Biochemist: This site on an S24 family peptidase from Pasteurella multocida mixes greasy strand side chains with exposed backbone groups and aspartates. A binder has to cover the former while replacing the hydrogen bonds the latter make with water.

The target: NGEEDGGYFHIASDMLPHDIDTANLLAYLHLGDSMNPLFQDNDVLLINKLDKEIKMDFPFLLEFSGYSGVKKVSRNDFSNEYIIHSENKDFLPIYKPQNEVTIIGRVIWCSRFI

The starting antibody Fv: VH: QVQLKESGPGLVAPSQSLSITCTVSGLSVENLVINWVRQPPGKGLEWLGMIGQEGIKRYNSTLKSRLSISKDNSKSQIFLKMNSLQTIDDARYYCVRLDQLILAFQYWGQGTLVTVSA VL: QAVVTQESALTTSPGETVTLTCRSSTGAGALLPRLNWVQEKPDHLFTGLIGAINLRVPGVPARFSGSLIGDKAALTITGAQTEDEAIYFCALLYRRSWVFGGGTKLTVL

Predicted starting complex, target first:
Amino acid sequence: NGEEDGGYFHIASDMLPHDIDTANLLAYLHLGDSMNPLFQDNDVLLINKLDKEIKMDFPFLLEFSGYSGVKKVSRNDFSNEYIIHSENKDFLPIYKPQNEVTIIGRVIWCSRFI
Amino acid sequence: QVQLKESGPGLVAPSQSLSITCTVSGLSVENLVINWVRQPPGKGLEWLGMIGQEGIKRYNSTLKSRLSISKDNSKSQIFLKMNSLQTIDDARYYCVRLDQLILAFQYWGQGTLVTVSA
Amino acid sequence: QAVVTQESALTTSPGETVTLTCRSSTGAGALLPRLNWVQEKPDHLFTGLIGAINLRVPGVPARFSGSLIGDKAALTITGAQTEDEAIYFCALLYRRSWVFGGGTKLTVL
Repeated sequence: NGEEDGGYFHIASDMLPHDIDTANLLAYLHLGDSMNPLFQDNDVLLINKLDKEIKMDFPFLLEFSGYSGVKKVSRNDFSNEYIIHSENKDFLPIYKPQNEVTIIGRVIWCSRFI
Repeated sequence: QVQLKESGPGLVAPSQSLSITCTVSGLSVENLVINWVRQPPGKGLEWLGMIGQEGIKRYNSTLKSRLSISKDNSKSQIFLKMNSLQTIDDARYYCVRLDQLILAFQYWGQGTLVTVSA
Repeated sequence: QAVVTQESALTTSPGETVTLTCRSSTGAGALLPRLNWVQEKPDHLFTGLIGAINLRVPGVPARFSGSLIGDKAALTITGAQTEDEAIYFCALLYRRSWVFGGGTKLTVL
């Protein structure tokens, strides 16, 4: 799939979930290297605003302390913290109380030019 | 309400440098993606470059050697500098906020007219 | 590089539905979701209408909608108004650069 299209991360438009109303989607322009190699600079990411539940180490669009961007998130319910980390190992994880972080939605699709 | 306003020199001599300031009201510029776009008289639009969060910058590849974009977060200002102007650079220059969440050029300044003449 | 092509001019009447198109030399796959629509009114009044093919900018009237039709992006105005007389540009994020179409002048008579 992705490899058939010259090695870019490929999600064709007909592979989008059929039940997502565009009123609940965002098209986020990802900038920088923090999510390499999963998401690369200049990727456009679709965000489902209805999916804010942290179940696994999924990437989410989020806000905290003036920051806005896409990170992987996991939680520790004993400490009421989120563990906010980047795919790129050069970026250190951030620990924040859950009430200090706004989860905007889950990344469900990525588009990239090669 | 977010407003953008360009301030520039109006008239520039050939081979001189252009400096334009975009002042943003209503929002901090720290996390905004601000683009520069120009429109020559009677012609279409040409993207020049952008500056985003964390100081990330992009430039139109054909103009890159002559362009510099910077910002001052404390003044809510974004700056465009272009060197070595010629008459082909006559245009109205705009700063434009890209809404990074819907990928739209949502807010435009009024533009500032720049004319290159002796 | 990418060349973005639009109709040079279209004419419609109040109450009619009109569709403006935008095509990229890089093919239909390059449009999704990287294309937006911008309106220019006199004098140099630019406003964004649609992002990412079909995401309407808040405050833009519901008569404006975006879509893909075949190999083209489309801006449809359902029930055109006289104030919709304007020049409409599409812009494509191609790689790390924005490329504008030449603009379509829409006349509403």

Structural biologist: All structures and shifts in binding here are computed, and none is confirmed by measurement. Numbering is sequential along each chain. Binder residues carry VH or VL; the rest are the target's.

Biochemist: The first mutant takes VL Pro33 to Asn and VL Leu93 to Val. The proline rests on Val44, Trp109 and Ser111; the leucine grazes Leu29, Asn42 and Val44. True or false: binding changes very little from the start.

Structural biologist: False; predicted binding deteriorates sharply. Both replacements only brush the target, and VL Arg95 loses its backbone hydrogen bond to Asn42. Lost nonpolar packing may be responsible.

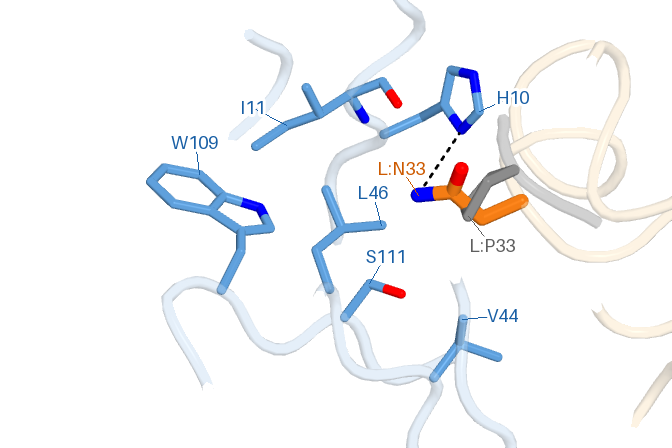
VL Pro33 to Asn, old side chain gray and new orange, with target residues including Val44, Trp109 and Ser111 in blue. Throughout, dashed lines are the polar contacts of just the one model drawn; the text counts only contacts that most of the models share.

Biochemist: How should VH Leu98 to Phe, VL Leu93 to Phe and VL Arg96 to Pro rank together? Both leucines graze Leu29, while the arginine touches Asn42 and forms a salt bridge with Asp41.

Structural biologist: Far below the running best, as modelled. The rings reach Leu29 and Asn42, but the salt bridge goes, the pose shifts, and VH Leu101 loses its backbone bond to Ala27. Those losses probably outweigh the added packing.

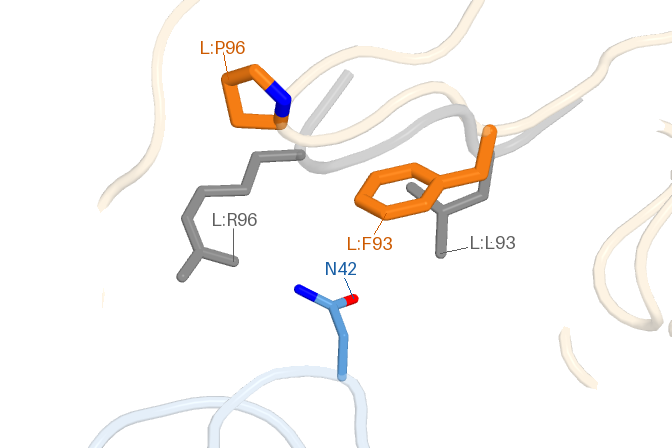
VL Leu93 to Phe and VL Arg96 to Pro near Asn42, with the old binder laid onto the new pose.

Biochemist: Would VH Leu103 to Glu with VL Leu93 to Glu outperform the running best? The first leucine lies against Leu29 and Val44, which the second skims.

Structural biologist: No, it is predicted to underperform badly, and no reliable pose emerges. Burying two carboxylates against hydrocarbon is probably too costly.

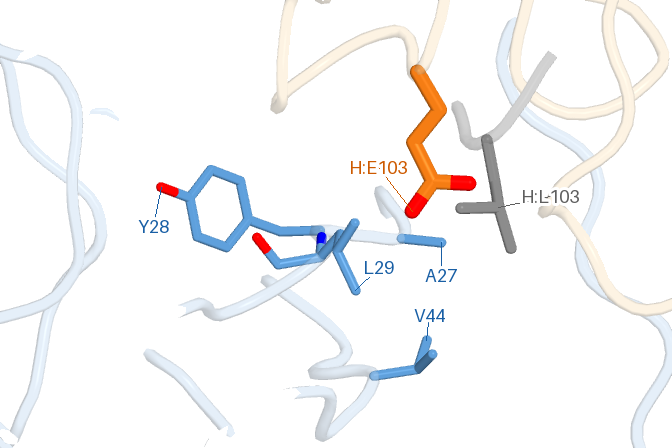
VH Leu103 to Glu near Ala27, Tyr28, Leu29 and Val44.

Biochemist: Take VL Arg34 to Pro and VL Leu55 to Phe. The arginine touches Val44 and hydrogen-bonds to the Asn42 and Ser111 backbone; the leucine covers Leu26 and Ala27. Is binding much the same?

Structural biologist: No, computed binding falls steeply, without a dependable pose. Proline cannot donate those hydrogen bonds, though the larger ring could also contribute.

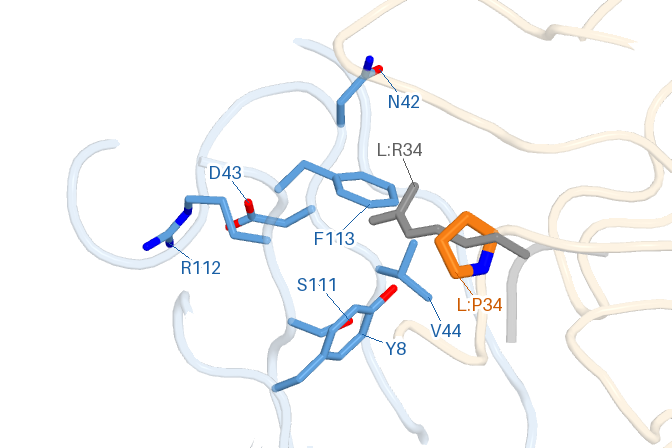
VL Arg34 to Pro near Asn42, Val44 and Ser111.

Biochemist: Where does VH Gln100 to Pro rank, combined with VH Leu103 to Ile and VL Arg96 to Lys? The glutamine contacts Tyr28 and bonds to the Leu29 backbone, the leucine meets Leu29 and Val44, and the arginine pairs with Asp41.

Structural biologist: Below the running best in the prediction. Lysine keeps the salt bridge and isoleucine adds Ala27 and Tyr28, but glutamine's side-chain bond disappears. The shifted pose also loses VH Leu101's bond to Ala27, so poorer backbone pairing is a plausible cause.

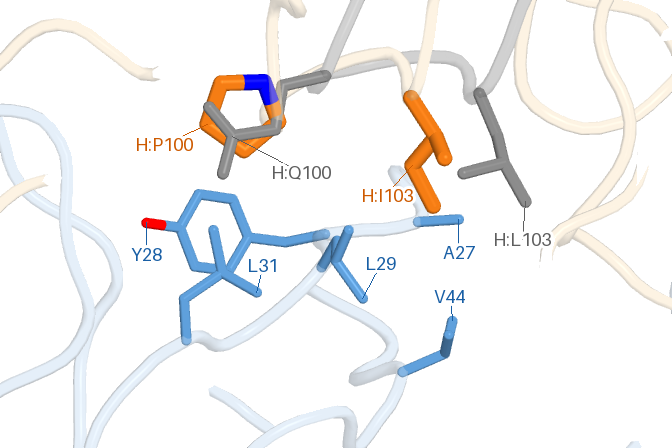
VH Gln100 to Pro and VH Leu103 to Ile near Ala27, Tyr28, Leu29 and Val44.

Biochemist: Next come VH Leu101 to Pro and VL Ile53 to Leu. The old leucine touches Tyr28 and pairs with Ala27's backbone; the isoleucine has no lasting contact. True or false: this outperforms the running best.

Structural biologist: True, by prediction, and both changes carry forward. In a shifted pose, proline keeps those contacts and adds Leu26. VL Leu53 nestles among Thr22, Leu25, Leu26, Ala27 and Leu46, its backbone bonding to Thr22. Broader hydrophobic coverage probably helps, though neither change is isolated.

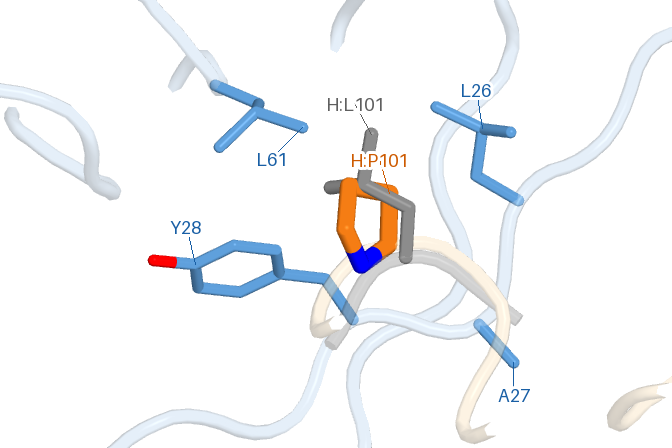
VH Leu101 to Pro near Leu26, Ala27, Tyr28 and Leu61.

Biochemist: VL Arg34 now also touches Phe113 and bonds to Ser111's side chain. Does VL Arg34 to Leu alone leave binding about level?

Structural biologist: No, modelled binding is far weaker. Leucine keeps only Val44, and the pose moves, loosening contacts elsewhere. Hydrocarbon apparently cannot substitute for arginine's hydrogen bonds.

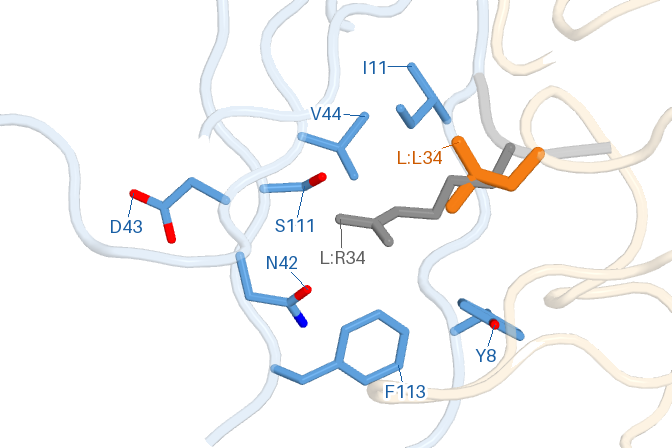
VL Arg34 to Leu near Asn42, Val44, Ser111 and Phe113.

Biochemist: How would you rank VH Gln53 to Tyr, VL Arg34 to Glu and VL Arg96 to His? The glutamine skims Tyr28, Leu31 and Ser68; the arginines hold the target backbone and Asp41, respectively.

Structural biologist: Far below the running best in predicted binding, with no trustworthy pose. Removing two positive charges and adding a negative one near Asp41 and Asp43 is probably unfavorable.

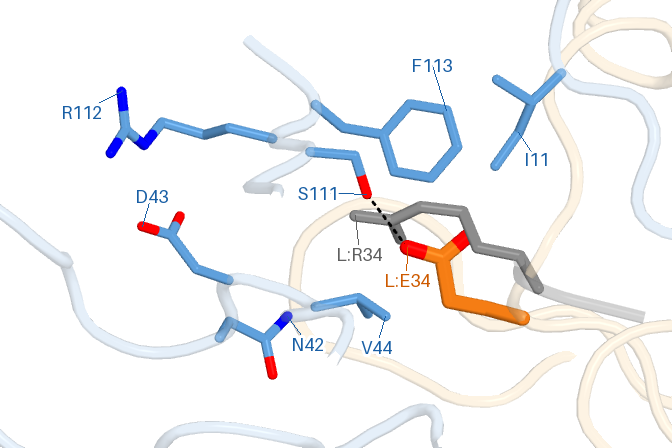
VL Arg34 to Glu near Asn42, Asp43 and Ser111.

Biochemist: Would VL Arg34 to Asp alone, replacing the partner of Asn42 and Ser111, beat the running best?

Structural biologist: No, it is expected to do far worse, and its placement is uncertain. Aspartate is short and offers acceptors where backbone carbonyls presumably need donors.

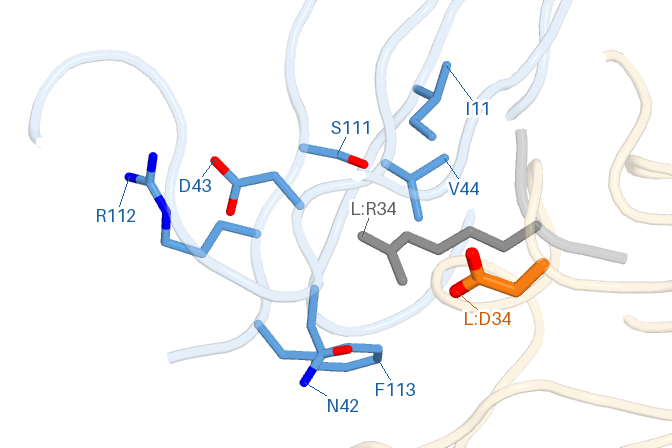
VL Arg34 to Asp near Asn42, Asp43 and Ser111.

Biochemist: VL Gly29 has no stable target contact. True or false: VL Gly29 to Asn changes binding very little.

Structural biologist: True, as computed, so glycine stays. Asparagine reaches Met15 while VL Arg34 loses its bond to Asn42; the effects may cancel.

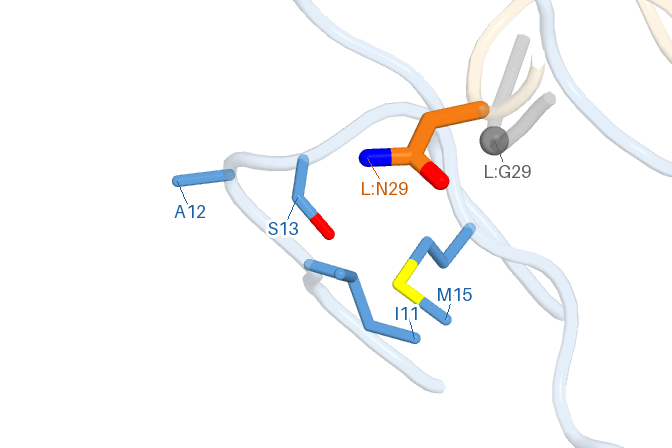
VL Gly29 to Asn near Ile11, Ala12, Ser13 and Met15.

Biochemist: Where does VH Pro101 to Leu with VL Arg34 to Asp fall? The proline contacts Leu26, Ala27 and Tyr28, and the arginine bonds to Asn42 and Ser111.

Structural biologist: Far below the running best, the prediction says, with no credible pose. The aspartate did similarly alone, so it could account for this.

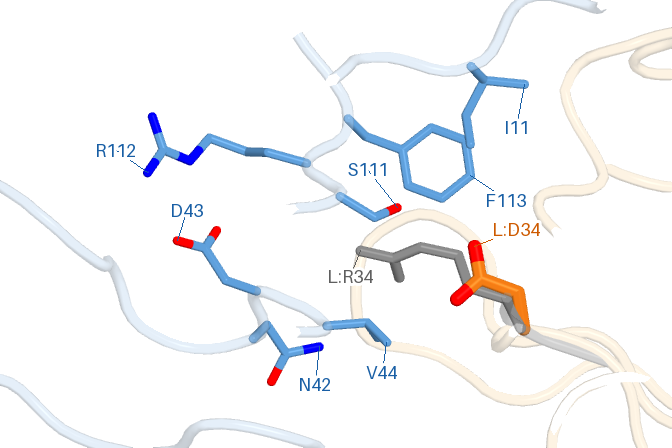
VL Arg34 to Asp near Asn42 and Ser111, with the mutant laid onto the earlier design's pose.

Biochemist: Consider VH Gln100 to Ile, VL Ala30 to Val and VL Arg95 to Trp. The glutamine hydrogen-bonds to Tyr28 and Leu29; the other two lean on Phe113. Would this outperform the running best?

Structural biologist: No, it is predicted to fall far short. Valine and tryptophan keep Phe113, and tryptophan adds Gly7, Ile114 and a backbone bond to Asn42. Isoleucine retains only packing against Tyr28, so glutamine's lost bonds may matter more.

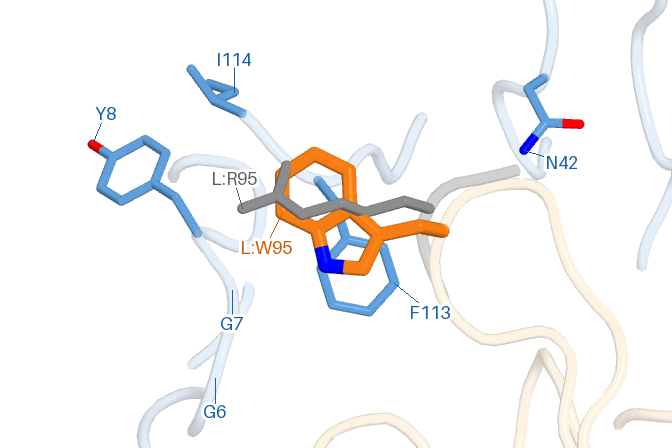
VL Arg95 to Trp near Gly7, Asn42, Phe113 and Ile114.

Biochemist: VH Asp99 makes no persistent contact. Does VH Asp99 to Glu leave binding nearly unchanged?

Structural biologist: No, predicted binding improves, and the change is kept. Glutamate also stays off the target. VH Pro101 gains Leu61, while VH Gln100 and VL Arg34 lose some hydrogen bonding. These contacts don't explain the gain.

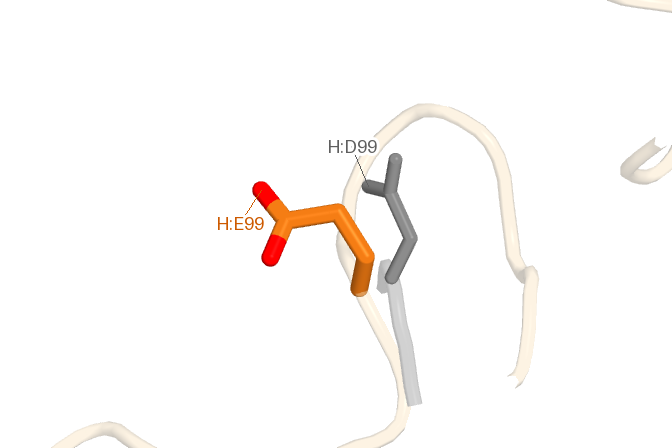
VH Asp99 to Glu, with no target residue close enough to draw.

Biochemist: How do VH Leu103 to Ile, VH Gln106 to Ala and VL Pro33 to Leu rank together? The leucine covers Ala27, Leu29 and Val44, the glutamine has no steady partner, and the proline now only grazes Ala27 and Val44.

Structural biologist: Above the running best, as modelled, and all three are kept. VH Ile103 adds Tyr28, VL Leu33 meets Val44 and Leu46, and the alanine stays clear. VH Ile102 gains a backbone bond to Ala27, and VL Arg34 regains Asn42 while losing Phe113 and Ser111's side chain. Snugger nonpolar packing may explain it, but no single change can be credited.

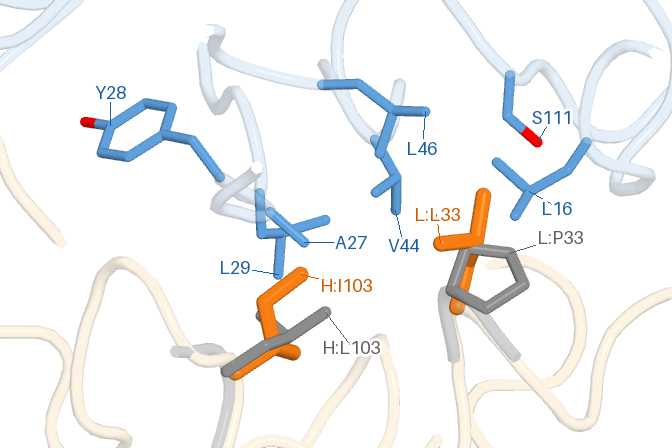
VH Leu103 to Ile and VL Pro33 to Leu near Tyr28, Leu29, Val44 and Leu46.

Biochemist: Would VH Pro101 to Gly with VL Leu33 to Ile beat the running best? The proline covers Leu26, Tyr28 and Leu61, the leucine Val44 and Leu46.

Structural biologist: No, it is expected to underperform. Glycine keeps only the backbone bond to Ala27, isoleucine trades Leu46 for Trp109, and VL Leu53 and VL Leu55 leave Leu26. Uncovering those target leucines is the likely cost.

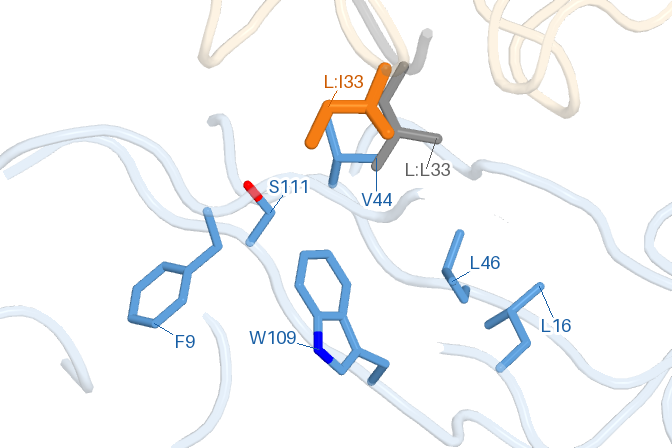
VL Leu33 to Ile near Val44, Leu46 and Trp109.

Biochemist: Which design is best overall?

Structural biologist: The one with VH Glu99, VH Pro101, VH Ile103, VH Ala106, VL Leu33 and VL Leu53. It is predicted to bind far better than the start, with a confidently modelled interface.

Its sequence: VH: QVQLKESGPGLVAPSQSLSITCTVSGLSVENLVINWVRQPPGKGLEWLGMIGQEGIKRYNSTLKSRLSISKDNSKSQIFLKMNSLQTIDDARYYCVRLEQPIIAFAYWGQGTLVTVSA VL: QAVVTQESALTTSPGETVTLTCRSSTGAGALLLRLNWVQEKPDHLFTGLIGALNLRVPGVPARFSGSLIGDKAALTITGAQTEDEAIYFCALLYRRSWVFGGGTKLTVL

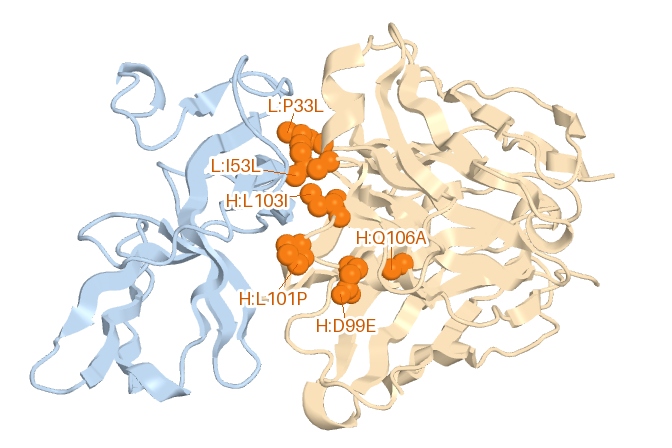
The final complex, target pale blue and binder pale orange, with side chains that differ from the start as orange spheres.

Biochemist: What does this target want from a binder?

Structural biologist: The predictions favor nonpolar cover for the strand from Leu25 to Leu29 and for Val44 and Leu46, supplied by VH Pro101, VH Ile103, VL Leu33 and VL Leu53, though these arrived in combinations. They favor satisfying the target's backbone too: VH Pro101 and VH Ile102 pair with Ala27, VH Gln100 with Leu29, and VL Arg34 with Asn42 and Ser111. That arginine, which also reaches Asp14 in the final model, has the clearest support, since every replacement fares far worse.

Around this core, VH Arg58 and VL Arg96 match Asp41's charge, VH Met50 and VH Ile56 cover Leu31, and VL Tyr94 and VL Arg95 cover Phe113. Glutamate is preferred to aspartate at VH position 99, for unclear reasons. The predictions argue against acids facing the greasy patch or backbone carbonyls, against stripping side chains from the core, and against trading hydrogen bonds or salt bridges for bulk.